A leucine on one strand of the target endonuclease stood out at the binding site, where the N-terminus and two helices of a 72-residue minibinder gathered around it. All structures and binding effects described here were computed, and would need confirmation by experiment.

Target sequence: MNTTVQLPYTKPPLSLNDRGLSRGAAMAKATKTRKMREQMVQLAQIARLPKGVDFVTVQLHYRPRDNRARDTDNLVATLKPLADALTLPRVVKTKRGLNVHPGHGMVPDDSTRHMSKPEPIIHEAVKGQPGSLWLEITW

Starting binder: QSKKEQAKILKAPLENYIQFKHFSKKQTKKAYKLLEKAVKKGNIDDIVDLLNKGGKELTPEEFLEKLSKIAQ

A model of the two together, with the target as the first chain:
């Protein structure tokens, strides 16, 4: 089984360049990562992705707005919370009480037993079109 | 955070697990009843452990048995 999930981004929203981040910048990145995961759970529901399958492959695709040289590190950083969103939810105990780390429940976890996250694919730009990101999900 | 609020928060991951393991309608009804009873007992840590790690390899029957023991 295979489906494509269009993502609401024109460029990778996350970066691996987080060394030396201020406390404020690190908190902002964590908030953004959480919101991306929450959004991906909603996208998985809209796409009617199944629950309780044994194995899933999550391939990230990026078509940039231009053909400027790029590397995949920001795409790997972007893929992580999106793929995590397909796993079971986790209950988190904080000093403020119980909270839920959301997940669609497609697979139990992101271990190699249950998930493959291949190297993201960068496509050729299309003249006059903005950047685009999507997931190709196979189970 | 009140026990009522804790029960409400835990229903979402329980519902997801029910769907993940394809519980029957009868098993689903029992799971929600046992969750409420287990929360009322204050056994929150045991419920969290079951949902986060102990449950993923269990059958629906085994999960309900463990949840029932937590609710005792």

That leucine, Leu98, and target Val91 met the binder's first and third helices. Further along the first helix, binder Asn16, Gln19 and Phe20 faced the target's loops. Each step edited the best design so far, termed the parent.

As a variant of the starting design, Ile9Tyr/Leu10Arg/Phe20Leu was predicted to be a far weaker binder. Binder Ile9 and Leu10 had rested against target Leu98, and Phe20 against Leu88, Val107 and Pro108. No reliable pose emerged, so a penalty for placing charge on a nonpolar surface remained only one possible cause.

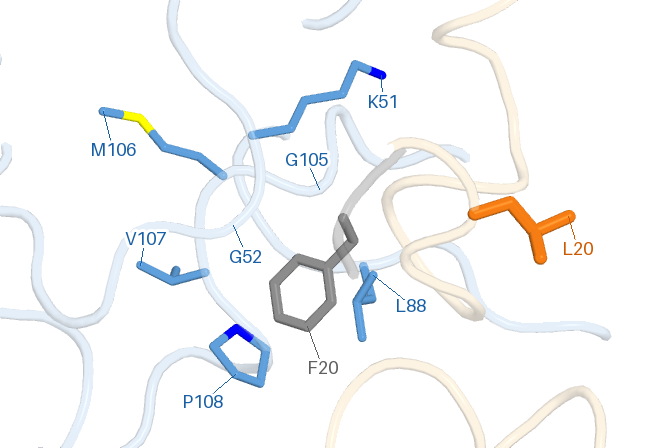
Phe20Leu, laid onto the parent's pose, with the old side chain gray, the new orange, and target residues including Leu88 and Pro108 blue. Throughout, dashed lines are the polar contacts of just the one model drawn; the text counts only contacts that most of the models share.

For predicted binding, Ile9Val/Pro13Val/Glu57His was highly beneficial, and it became the parent. Binder Val9 kept target Leu98 and added Asn99, while Val13 covered Val91 and Val100 as proline had. Binder Ile44 left Leu98, and position 57 made no lasting contact before or after. Removing proline may have steadied the first helix, although no edit was isolated.

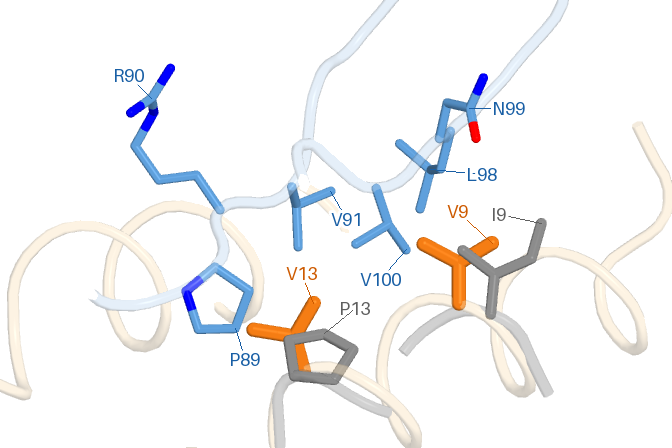
Pro13Val and Ile9Val beside target Val91, Leu98, Asn99 and Val100.

The modelled interaction between the target and the Val13Leu/Val48Met variant suffered greatly. Binder Leu13 extended to target Pro89 and Arg90, Met48 kept valine's partners, and Val9 lost Asn99. The larger side chains perhaps crowded the helices against the target's strands.

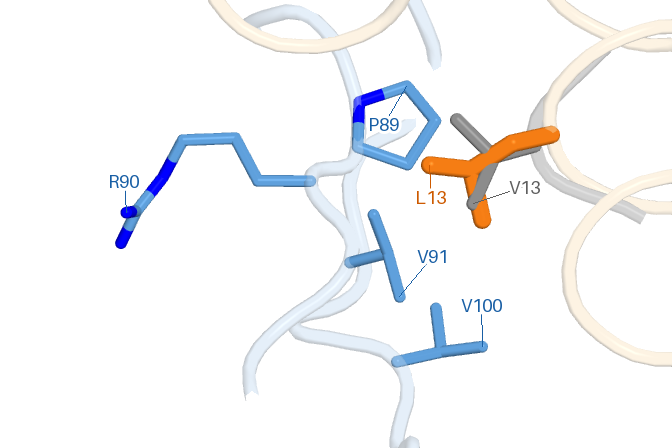
Val13Leu with target Pro89, Arg90, Val91 and Val100.

With Val9Ile/Val13Pro/Phe20His, computed binding came out about equal to the parent's. Binder Ile9 gave up target Asn99, whereas His20 retained most of phenylalanine's packing and added hydrogen bonds to the backbone of Gly52 and Gly105. These bonds plausibly offset the two reversions, but the parent was retained.

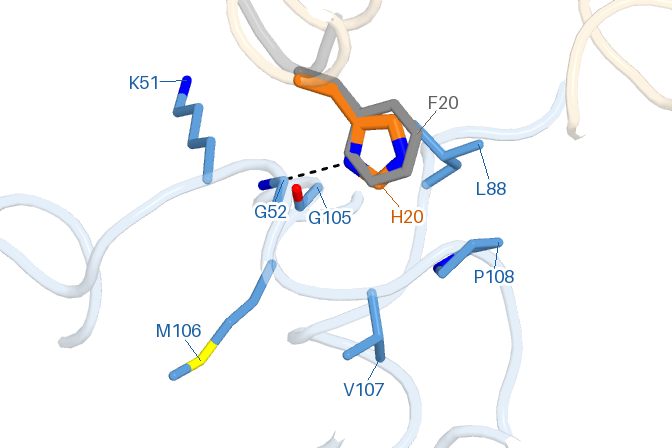
Phe20His among target Gly52, Leu88, Gly105 and Pro108.

Variant Val9Phe/Leu10Arg/Phe20Thr behaved in the prediction as a severely compromised binder. It could not be placed with confidence. As in the first step, both the binder leucine against target Val91 and Leu98 and the ring at position 20 had been removed, so their effects could not be separated.

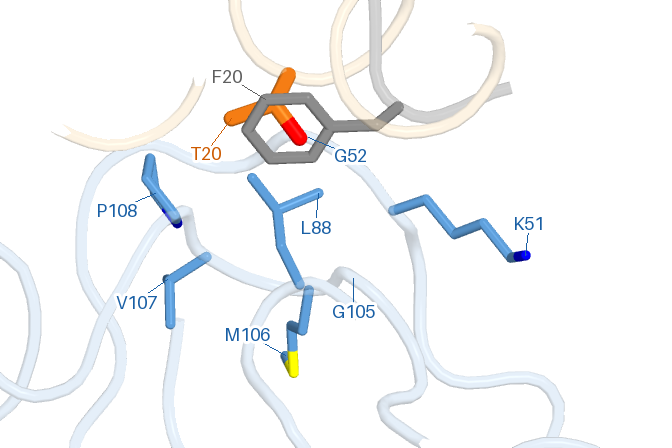
Phe20Thr with target Gly52, Leu88, Val107 and Pro108.

Relative to the parent, Gln19Ile/Leu51Lys/Lys56Arg was a much weaker binder by prediction. Binder Gln19 had hydrogen-bonded to target Lys51, binder Leu51 had grazed Val91, and Lys56 had paired with Asp109. Isoleucine cannot supply that hydrogen bond, and lysine may have disturbed the third helix's packing, but no dependable pose supported either reading.

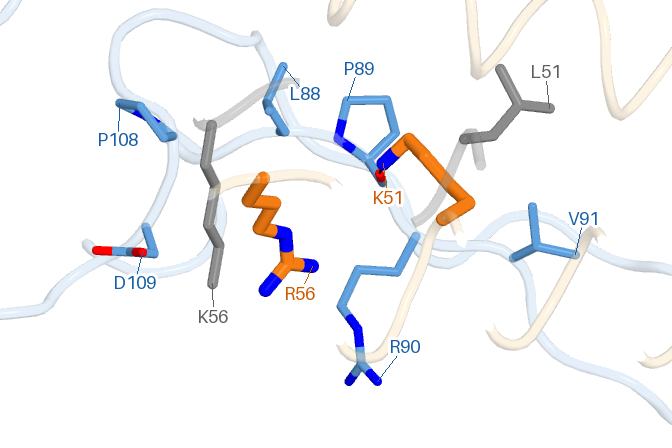
Lys56Arg and Leu51Lys near target Leu88, Val91 and Asp109.

As far as modelled binding went, Phe20Trp/Asn52Tyr/His57Gln was strongly detrimental. The variant's placement was uncertain. Tryptophan may have been too large for the space between the target's loops, and tyrosine was unlikely to reproduce the hydrogen bond from binder Asn52 to the backbone of target Val91.

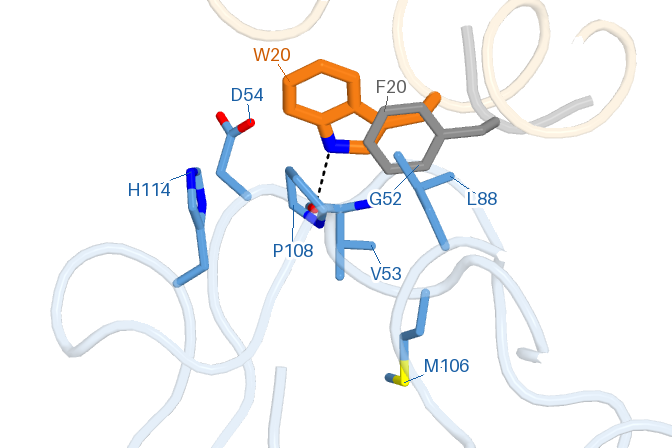
Phe20Trp with target Gly52, Asp54, Leu88 and His114.

The predicted interaction with the Val13Ala/Phe20Tyr/Asp45Leu variant suffered heavily. Binder Ala13 scarcely reached target Val91, Leu45 replaced a salt bridge to Lys93 with simple packing, and Tyr20 no longer touched Gly105. Binder Asn16 also lost its bond to the His104 backbone. Any of these losses could have contributed.

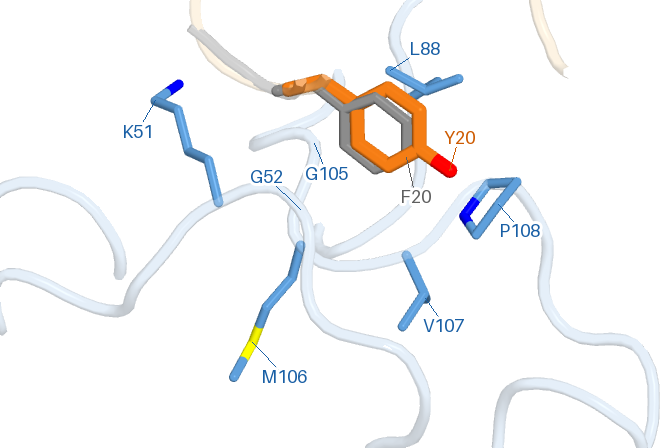
Phe20Tyr beside target Gly52, Leu88, Val107 and Pro108.

With Gln19Glu/Phe20His, predicted binding came out stronger than for the parent, and both edits were carried forward. Binder Glu19 turned a hydrogen bond with target Lys51 into a salt bridge. His20 again bonded to the backbone of Gly52 and Gly105, and binder His22 now engaged the Gly52 backbone too. Charge pairing and a compact ring able to satisfy backbone groups both appeared to suit these loops, although their shares were unresolved.

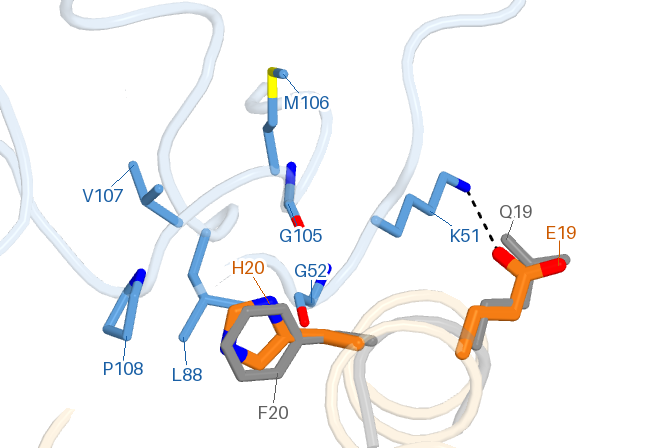
Phe20His and Gln19Glu with target Lys51, Gly52 and Gly105.

Variant Lys30Arg/Lys56Arg behaved in the model as a binder equivalent to the new parent. Binder position 30 lay outside the interface. Lys56 had only brushed the target, whereas Arg56 lay against Leu88 but approached the like charge of Arg90, which may have cancelled any gain.

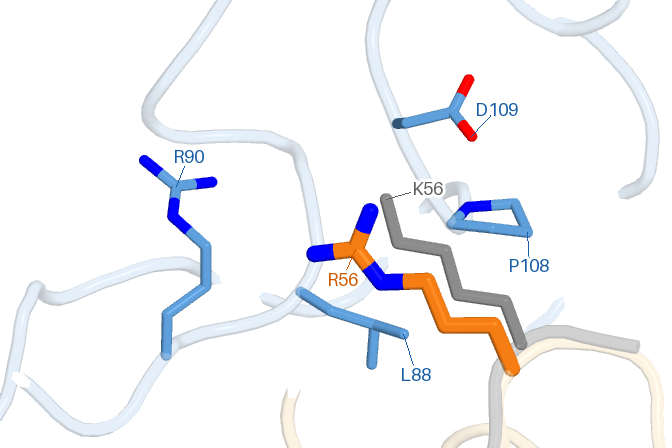
Lys56Arg near target Leu88, Arg90, Pro108 and Asp109.

As a variant of the parent, Lys37Arg/Lys56Arg/Glu65Ala was expected to be an equally effective binder. Binder positions 37 and 65 had no steady partners on the target. Arg56 bonded to the backbone of target Leu88, Pro89 and Pro108, and binder Tyr17 and His57 gained packing. These additions brought no evident advantage, possibly because target Arg90 remained close.

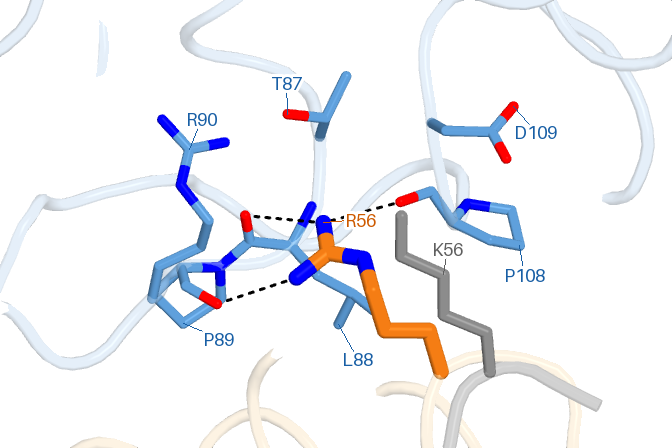
Lys56Arg with target Leu88, Pro89, Arg90 and Pro108.

For computed binding, Val9Ile/Asn16Ser/His22Asn was markedly detrimental. Binder Ile9 added target Val100, but the shorter Ser16 lost asparagine's bonds to the backbone of Gly103 and His104, and Asn22 lost the bond to Gly52. Poorer anchoring to the loops was the likeliest explanation.

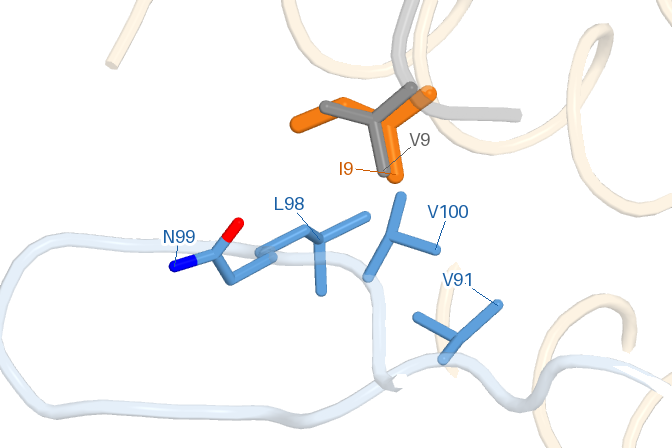
Val9Ile beside target Val91, Leu98, Asn99 and Val100.

The modelled interaction with the Tyr17Ile/Lys29Arg variant was essentially unaffected. Neither binder position held a lasting contact before or after, and new packing of binder Val48 against target Leu98 and of Lys56 against Pro108 made no apparent difference.

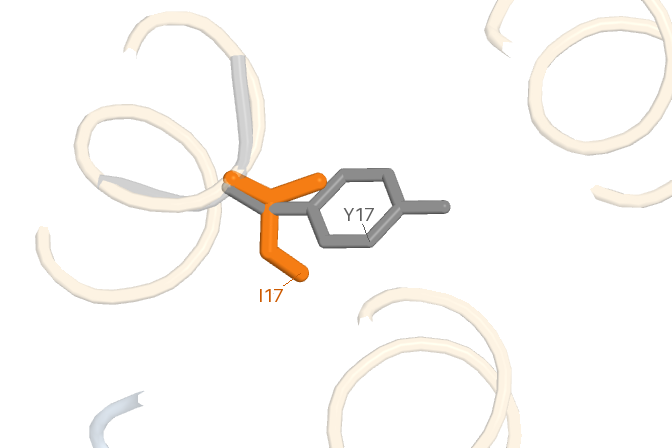
Tyr17Ile, with no target residue near enough to be drawn.

With Lys11Arg/Ala12Ser, predicted binding came out about level with the parent. Binder position 11 stayed out of contact and Ser12 merely skimmed target Val100, consistent with positions at the margin of the interface.

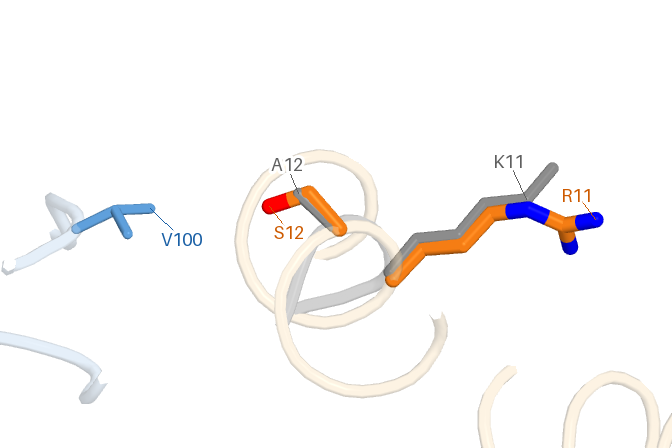
Ala12Ser and Lys11Arg with target Val100.

Variant Tyr17Ile/Lys56Arg was computed to behave much like the parent. Binder Ile17 again found no partner, while Arg56 met target Leu88 and bonded to the Pro108 backbone. Once more, repulsion from target Arg90 may have balanced the added contacts.

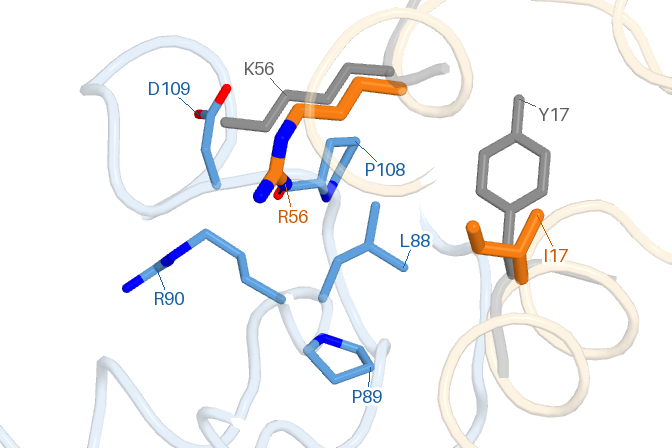
Lys56Arg and Tyr17Ile with target Leu88, Arg90 and Pro108.

Compared with the parent, Gln1Met/Asn16Tyr was predicted to be a far weaker binder. Binder Met1 preserved glutamine's packing but not its bond to the backbone of target Leu98. Tyr16 exchanged the bonds to Gly103 and His104 for one to target Gln45, and binder His22 released Gly52. The new bond seemed a poor substitute for those to the backbone.

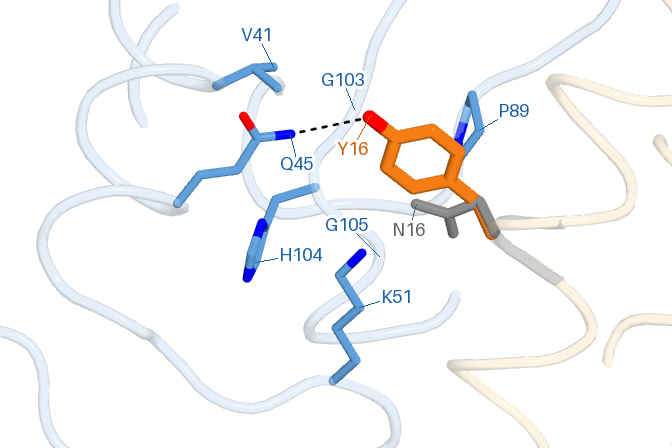
Asn16Tyr among target Gln45, Pro89, Gly103 and His104.

As far as predicted binding went, Val9Ile/Asn16Ser/Phe23Met was neutral. Binder Ile9 again added target Val100, Ser16 again lacked the backbone bonds, and Met23 made no steady contact. His20 lost its bond to Gly52, while binder Tyr17, Lys56 and His57 gained packing. Since the first two edits had fared badly alongside His22Asn, the comparison suggested that His22 mattered, although compensation by Met23 could not be excluded.

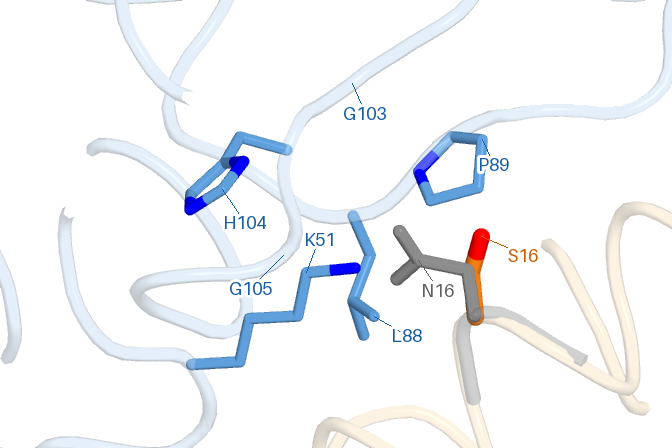
Asn16Ser beside target Pro89, Gly103 and His104.

The computed interaction with the Gln1Val/His20Ser/Lys56His variant suffered severely. Binder Val1 lost its hold on target Leu98, and His56 rested against Pro108. Ser20 kept the Gly105 bond but forfeited the Gly52 bond and the ring's packing, while Glu19 ceased to pack against target Lys51. A small polar group was probably insufficient at position 20, though the other edits may have shared the cost.

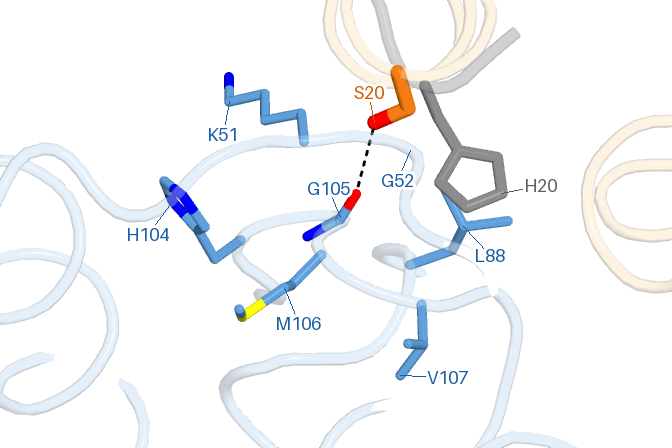
His20Ser with target Gly52, Leu88, Gly105 and Val107.

The best design overall came from the ninth step and carried Ile9Val, Pro13Val, Gln19Glu, Phe20His and Glu57His. It was predicted to bind far better than the starting design, through a confidently modelled interface.

Final binder: QSKKEQAKVLKAVLENYIEHKHFSKKQTKKAYKLLEKAVKKGNIDDIVDLLNKGGKHLTPEEFLEKLSKIAQ

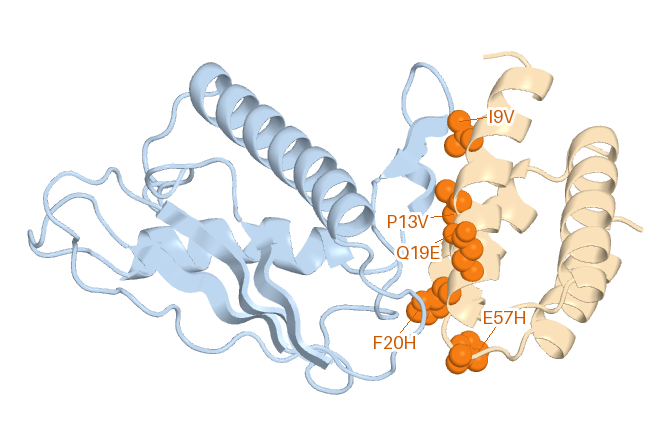
The final complex, with the target pale blue, the binder pale orange, and side chains that differ from the start as orange spheres.

Taken together, the predictions favored a modestly sized nonpolar surface, formed by binder Val9, Leu10, Val13 and Val48, over target Val91, Leu98 and Val100. Against the loops they favored histidine at position 20, a ring that both packed and bonded to the backbone. The preferred design also reached the target's backbone through polar Gln1, Asn16, His22 and Asn52, although serine was tolerated at position 16 in one combination, and it set acidic Glu19 and Asp45 opposite target Lys51 and Lys93.

The predictions disfavored combinations containing arginine at binder position 10, alanine or leucine at 13, tyrosine at 16 or 52, lysine at 51, or leucine, threonine, serine, tyrosine or tryptophan at 20, though none of these was tested alone. Edits at the periphery, including arginine at 56 near target Arg90, generally offered no predicted gain.